Designing a nanobody against a bacterial nucleotidyltransferase domain-containing protein

Target sequence: MIGNEKIKIIKKILVGAFSPYLIYIFGSAVKNRDRGESDIDIAILTDRRVDEYELFILSQKLADILKKEVDLIDLNKASTVFKIQIIKTGKLIYNSNNLKKMYFQMRTMKDYAILNEERQEVIDKIKSRGARI

Starting nanobody, numbered sequentially along the chain: QVQLQESGGGLVQAGGSLRLSCAASERISENYSVGWFRQAPGREREFLAQISLLIDLTYYAESVKDRTTISRDNAKNTVYLEMNNLNADDTGIYFCAAGRGAFITRPDEVDYWGQGTQVTVSS

A model of the two together, with the target as the first chain:
């Protein structure tokens, strides 16, 4: 597991770099097996513009500092399913705005409910036509 | 309140090099990046290079990265831009810039501008 010293480094660098109001760490269960050791998966939520290439550059610098593979994800651009996984199973290590956290959680839950309704409609159509694949 | 002062501009021969300095009036927070933009007449300010003070990370515009070096001297609160192989297209006003965050690649991400220093490249 990530030690307190590494968490302190992650918070300092990311708050300085992108001014996030939420930082989550989450398990490497979705990570590819190419590196073999525990990876650090980080999701941020910020109001600043986040360029994907700049985010990647920062993740590489973090990896060098922490001596671990680092994935750094902009939660604003993540899928609804991924956001739900972060809310349910992620560890919130930084929160500077409780109101924005509440809106993020509420909006994500609303979007997920809508997604499930759409998926159920598709499943119901498949069942009514019989198994195809 | 940080004030940025550029120096080292002037007339340079084509194929030559320049070294610009940006001195800050006081220590800049480590959460800032410091960099350089330039502006040709009638054009918008163009990002050239920056350094993040937090993690000492340099970043360059693709158009100049093969001939440009940014560096800093914390003891002097100064950031330097060296640029080689100058040509007429490098003529313009060079601005020191500082802004909060790890990247200040767009003018709207800059919090503090220097007054600018003229660089003119002649053949």
């Amino acid at each position: 597991m990530i030690g307190n010293e590494k968490i302190k480094i992650i918070k300092k660098i990311l708050v300085g770099a992108f001014s996030p109001y939420l930082i989550y760490i989450f398990g490497s269960a979705v990570k590819n097996r190419d590196r073999g050791e525990s990876d650090i998966d980080i999701a941020i939520l910020t109001d600043r513009r986040v360029d994907e290439y700049e985010l990647f550059i920062l993740s590489q610098k973090l990896a060098d500092i922490l001596k671990k593979e680092v994935d750094l994800i902009d939660l604003n651009k993540a899928s609804t399913v991924f956001k739900i996984q972060i809310i349910k199973t992620g560890k919130l290590i930084y929160n500077s705005n409780n109101l924005k956290k509440m809106y993020f959680q509420m909006r994500t839950m609303k979007d997920y409910a809508i997604l499930n309704e759409e998926r159920q409609e598709v499943i119901d159509k498949i069942k009514s036509r019989g198994a195809r694949i | 309140q940080v004030q940025l002062q550029e120096s080292g501009g002037g007339l340079v021969q084509a194929g030559g090099s320049l070294r610009l300095s940006c001195a800050a009036s006081e220590r800049i927070s480590e959460n800032y990046s410091v960099g350089w933009f330039r502006q040709a007449p009638g054009r918008e300010r163009e990002f050239l290079a920056q350094i993040s003070l937090l993690i000492d990370l340099t970043y360059y515009a693709e158009s100049v990265k093969d001939r440009t070096t940014i560096s800093r001297d914390n003891a002097k609160n100064t950031v330097y831009l060296e640029m080689n192989n100058l040509n007429a297209d490098d003529t313009g006003i060079y601005f020191c810039a500082a802004g909060r965050g790890a990247f200040i690649t767009r003018p709207d991400e800059v919090d503090y501008w220097g007054q600018g220093t003229q660089v003119t490249v002649s053949s």

Every structure and every effect on binding described here comes from a model's prediction of the interface, and none was measured.

Q: The nanobody's Ala102, in CDR3, rests on the target's Ala17, and their backbones share a hydrogen bond. What does Ala102 to Thr do?

A: Computed binding goes down, so the starting design remains the incumbent, the best so far. Threonine still touches Ala17, but the hydrogen bond is gone, and the nanobody's Leu54 leaves target Gly16. A branched side chain probably holds the two backbones too far apart.

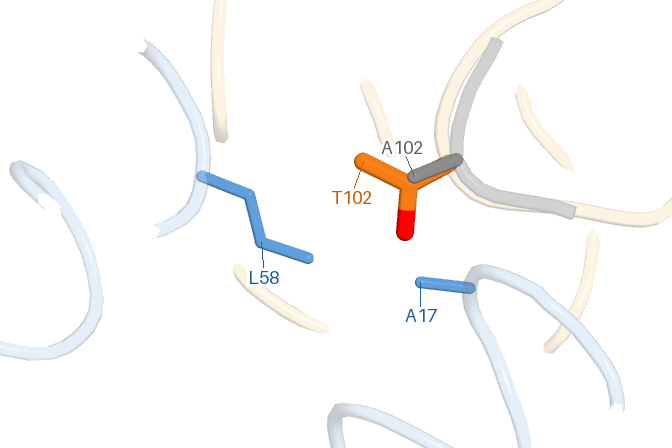
Ala102 to Thr near target Ala17 and Leu58, with the old side chain gray, the new one orange and target residues blue. Here and below, any dashes link polar atoms that lie close in one sampled model; the discussion ignores those that don't recur across predictions.

Q: In CDR2, Ile55 lies against the target's Ile13 and Lys61 and makes a backbone hydrogen bond to that lysine. How does Ile55 to Asp fare?

A: It is a large predicted loss, and the model cannot place the mutant reliably. Aspartate might have paired with Lys61, but this spot seems to prefer a greasy side chain against the lysine's hydrocarbon stem.

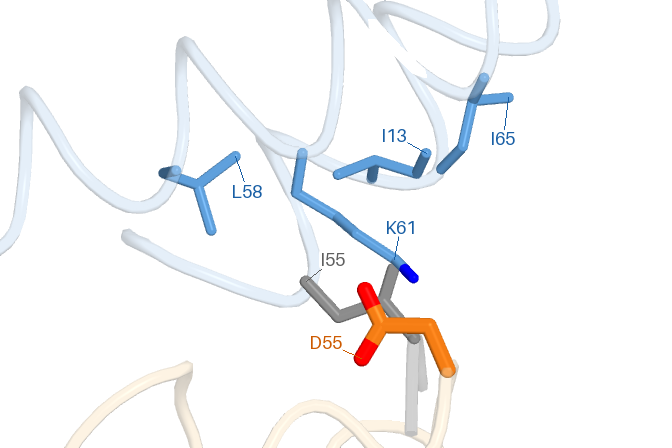
Ile55 to Asp, overlaid on the earlier design's pose, with target Ile13, Leu58, Lys61 and Ile65.

Q: Asn31 of CDR1 sits against the target's Gly16. What comes of Asn31 to Arg?

A: The calculation disfavors it. Arginine only grazes Gly16, so a close contact appears to have been traded for a long, flexible side chain that finds no partner.

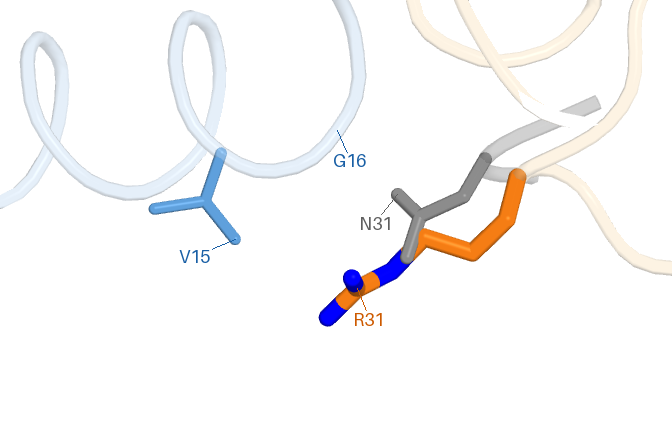
Asn31 to Arg beside target Val15 and Gly16.

Q: Next door, the nanobody's Glu30 forms a salt bridge with the target's Lys12. What about Glu30 to Trp?

A: This mutant scores about level with the incumbent, and glutamate stays. Tryptophan leans on Lys12 and Gly16, and that added surface may roughly repay the lost charge pair.

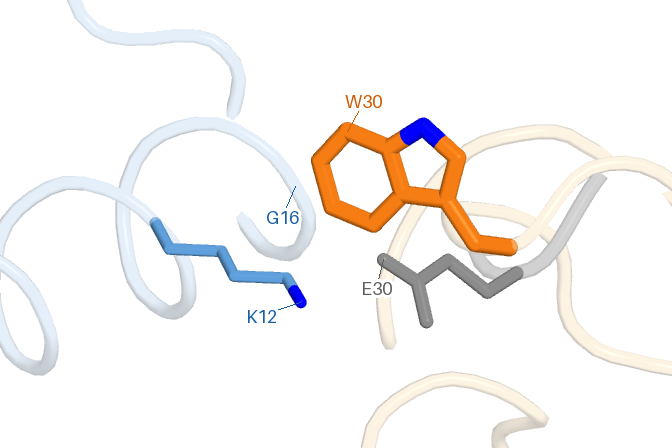
Glu30 to Trp with target Lys12 and Gly16.

Q: Leu54 in CDR2 contacts Ile13 and Gly16 on a target helix. How does Leu54 to Ile compare?

A: It is inferior by the score. Isoleucine keeps both contacts and adds target Ala17, while the nanobody's Ile55 reaches target Leu58. However, the nanobody's Leu57 parts from target Ile57, and its Thr105 loses a hydrogen bond to target Glu54. Branching next to the backbone may shift the binder enough to cost more elsewhere than it gains locally.

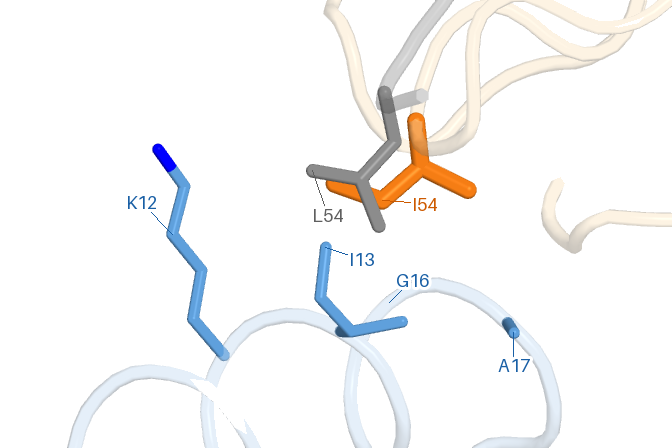
Leu54 to Ile against target Lys12, Ile13, Gly16 and Ala17.

Q: Phe103 of CDR3 nestles among the target's Phe18, Glu54 and Ile57. What happens with Phe103 to Leu?

A: Computed binding drops sharply, and no dependable arrangement of the complex emerges. Leucine is hydrophobic too, but it is smaller and lacks the flat ring, so it probably fills this site poorly.

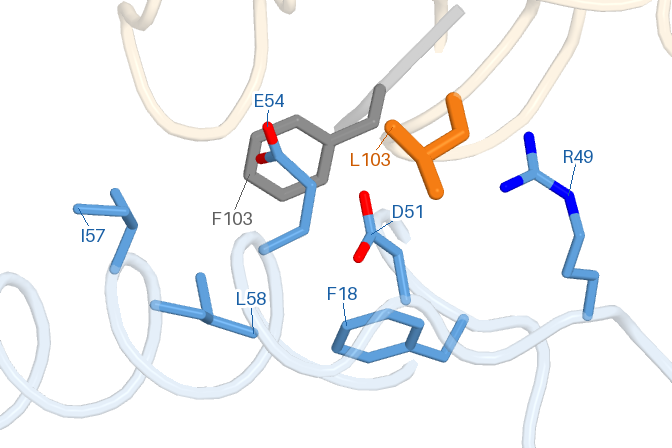
Phe103 to Leu among target Phe18, Arg49, Asp51, Glu54, Ile57 and Leu58.

Q: Arg100, also in CDR3, hydrogen-bonds to the target's Ser19 and, through backbone, to its Arg48. Where does Arg100 to Tyr land?

A: Below the incumbent in the calculation. The bond to Arg48 survives, but the one to Ser19 disappears, as does the contact between the nanobody's Leu54 and target Gly16. A stiff aromatic ring may sit less easily beside these target loops than a flexible polar chain.

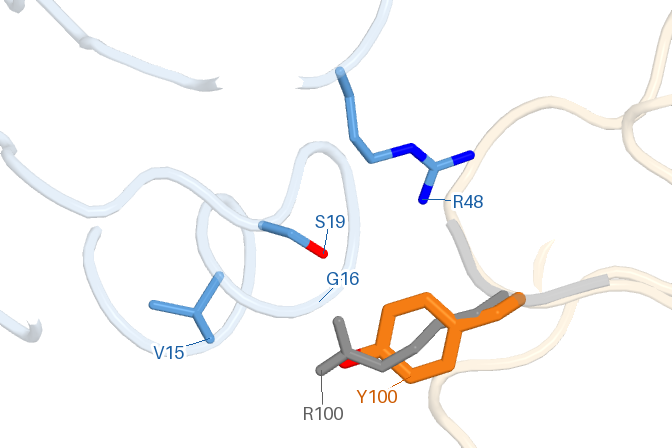
Arg100 to Tyr near target Val15, Gly16, Ser19 and Arg48.

Q: Gly101 in CDR3 just brushes the target's Gly16, Ala17 and Arg48. What is the effect of Gly101 to Arg?

A: The swap is strongly disfavored by the calculation, which leaves the nanobody's placement uncertain. Glycine may be needed because there is little room here, or because the loop takes a bend that other residues resist.

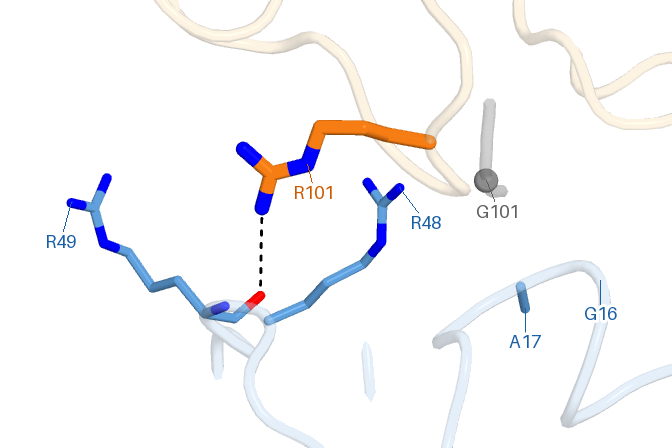
Gly101 to Arg with target Gly16, Ala17, Arg48 and Arg49.

Q: Back in CDR2, Leu54 still lies on the target's Ile13 and Gly16. How does Leu54 to Gln turn out?

A: Computed binding goes up, and this mutant becomes the incumbent. Glutamine gives up leucine's nonpolar contacts and hydrogen-bonds to the backbone of target Lys12. Together with the isoleucine result, this suggests that a slender side chain with a polar tip suits the position better than additional hydrophobic contact.

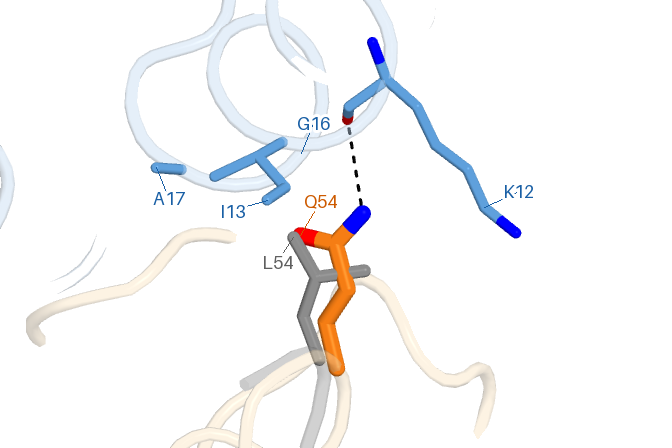
Leu54 to Gln beside target Lys12, Ile13, Gly16 and Ala17.

Q: Ser52 of CDR2 has no lasting contact with the target. With Gln54 in place, what does Ser52 to Trp bring?

A: A predicted gain, and the new incumbent carries both Trp52 and Gln54. The indole ring covers target Ile13, Gly16 and Ala17, where the tiny glycine and alanine leave a flat patch of helix open. The nanobody's Ile55 loses its contact with Ile13 and its backbone hydrogen bond to target Lys61, but the broad new surface apparently outweighs both.

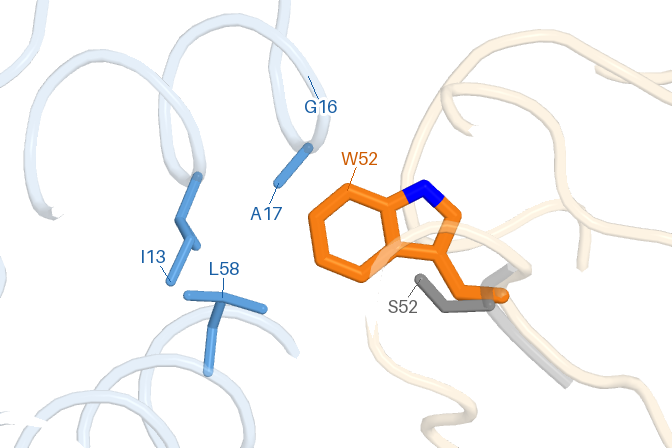
Ser52 to Trp with target Ile13, Gly16, Ala17 and Leu58.

Q: In this incumbent, the nanobody's Ala102 still touches target Ala17 and shares a backbone hydrogen bond with it. How does Ala102 to Thr behave in the new setting?

A: It scores far below the incumbent, and this time the model settles on no trustworthy complex. Crowding again seems likely, perhaps made worse now that Trp52 also occupies the space by Ala17.

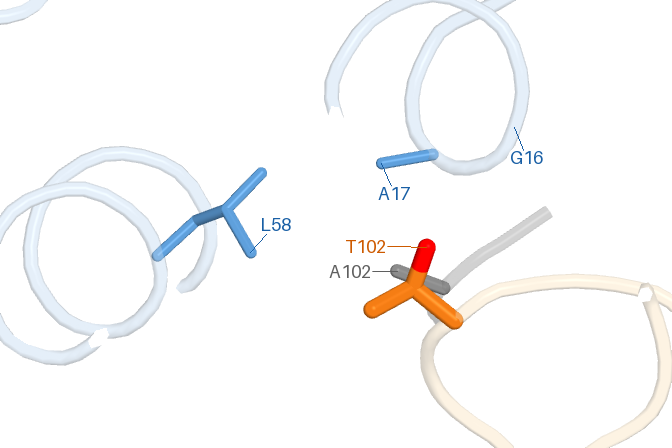
Ala102 to Thr in the Trp52 and Gln54 design, near target Gly16, Ala17 and Leu58.

Q: The nanobody's Arg100 now keeps only its backbone hydrogen bond to target Arg48. What follows from Arg100 to Gln?

A: Computed binding is essentially unchanged, and arginine is retained. Glutamine preserves the same bond. The positive charge therefore looks dispensable here, although the earlier tyrosine mutant suggests that not every side chain will do.

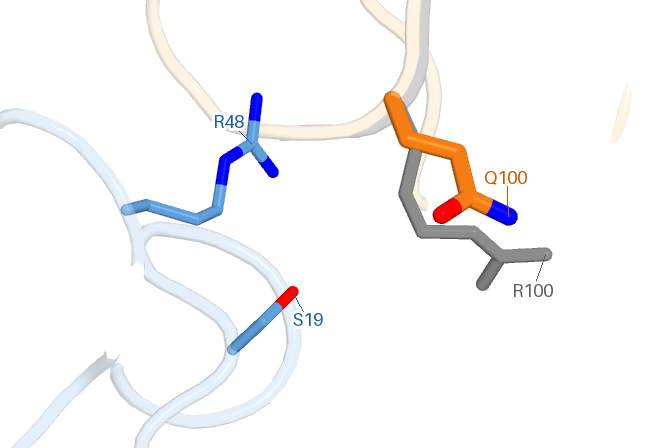
Arg100 to Gln with target Ser19 and Arg48.

Q: Gly101 of the nanobody remains in glancing contact with target Gly16, Ala17 and Arg48. What does the model make of Gly101 to Asn?

A: The mutant is markedly inferior by the score. Asparagine both presses against Arg48 and hydrogen-bonds to it, so the contacts do not explain the result. As with arginine, adding a side chain may crowd or strain the loop.

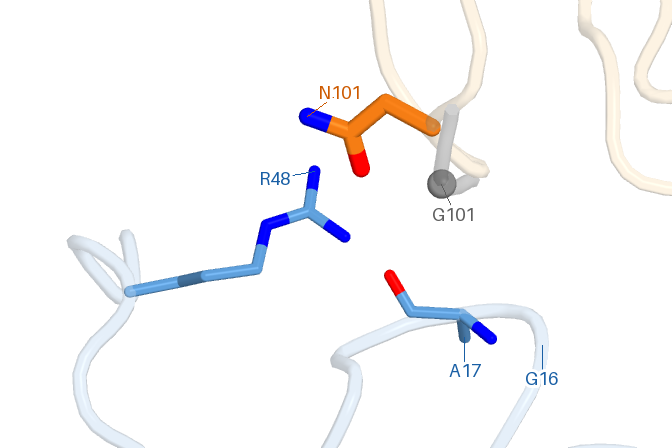
Gly101 to Asn beside target Gly16, Ala17 and Arg48.

Q: The nanobody's Phe103 still sits among target Phe18, Glu54 and Ile57. How does Phe103 to Ile do?

A: The predicted loss is large, and the binding mode becomes unclear. Like leucine, isoleucine probably cannot reproduce the reach and flat face of the phenyl ring.

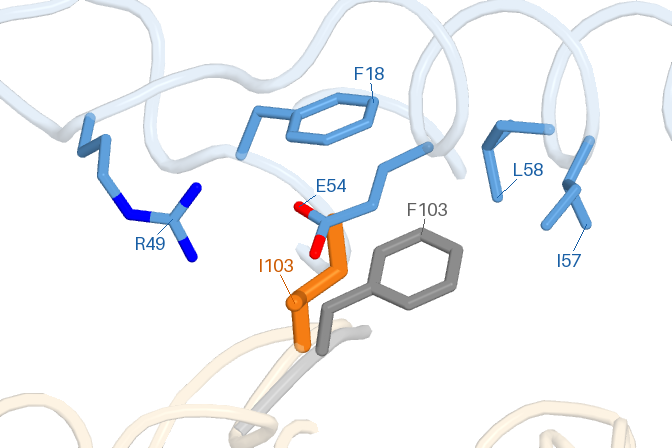
Phe103 to Ile, overlaid on the earlier design's pose, with target Phe18, Arg49, Glu54, Ile57 and Leu58.

Q: And what of Phe103 to Trp, at that same site against target Phe18, Glu54 and Ile57?

A: Computed binding falls steeply. Tryptophan keeps target Glu54 and Ile57 and adds Arg48 and Leu58, but loses Phe18. Hydrogen bonds vanish as well, from the nanobody's Gln54 to target Lys12, Arg100 to target Arg48, and Ala102 to target Ala17. The larger ring seems to lever the binder out of position, so size appears to matter as much as aromatic character.

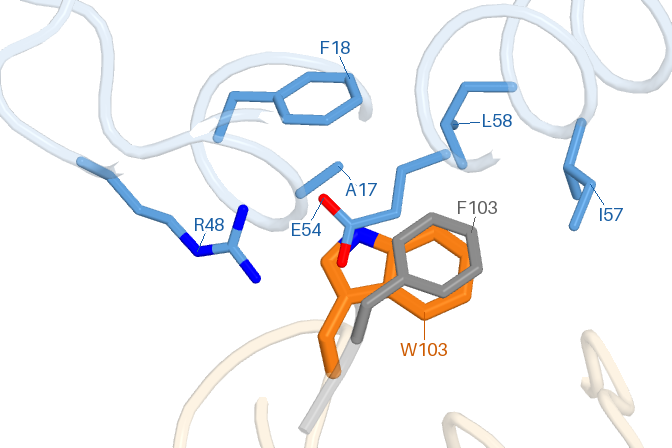
Phe103 to Trp among target Ala17, Phe18, Arg48, Glu54, Ile57 and Leu58.

The best design overall carries Leu54 to Gln and Ser52 to Trp. It scores far above the starting nanobody, and its interface is predicted with confidence.

Final sequence: QVQLQESGGGLVQAGGSLRLSCAASERISENYSVGWFRQAPGREREFLAQIWLQIDLTYYAESVKDRTTISRDNAKNTVYLEMNNLNADDTGIYFCAAGRGAFITRPDEVDYWGQGTQVTVSS

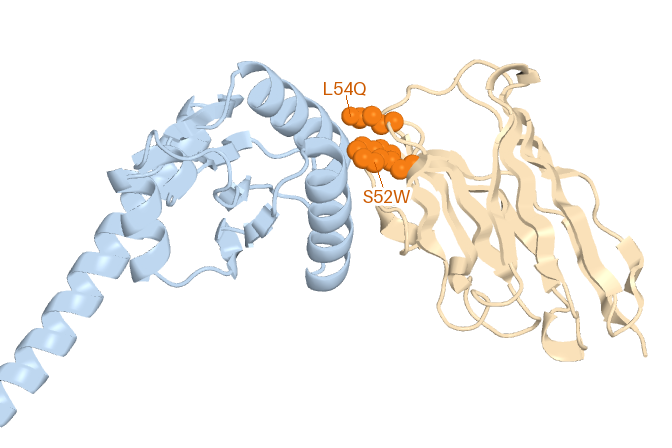
The whole final complex, with the target pale blue, the nanobody pale orange and the side chains that differ from the start shown as orange spheres.

Q: What does this target want from a binder?

A: In CDR3, the predictions favor phenylalanine at 103 against target Phe18, Glu54 and Ile57, with glycine at 101 and alanine at 102, where the backbone bonds to target Ala17. In CDR2, they favor tryptophan at 52 over target Ile13, Gly16 and Ala17, glutamine at 54 reaching the backbone of target Lys12, and hydrophobic isoleucine at 55 against target Lys61.

There is more latitude at binder position 30, where glutamate and tryptophan score alike, and at 100, where arginine and glutamine do. The nanobody's Leu57 and Tyr59 also meet the target around its Ile57, Thr105 bonds to target Glu54, and Arg106 lies against target Arg49 despite their like charges. These positions were never varied, so their preferences are unknown.

The calculations argue against added bulk at binder positions 101 and 102, aliphatic or larger side chains at 103, aspartate at 55, isoleucine at 54, arginine at 31 and tyrosine at 100. They favor covering open helix surface with CDR2 while preserving the close fit of CDR3.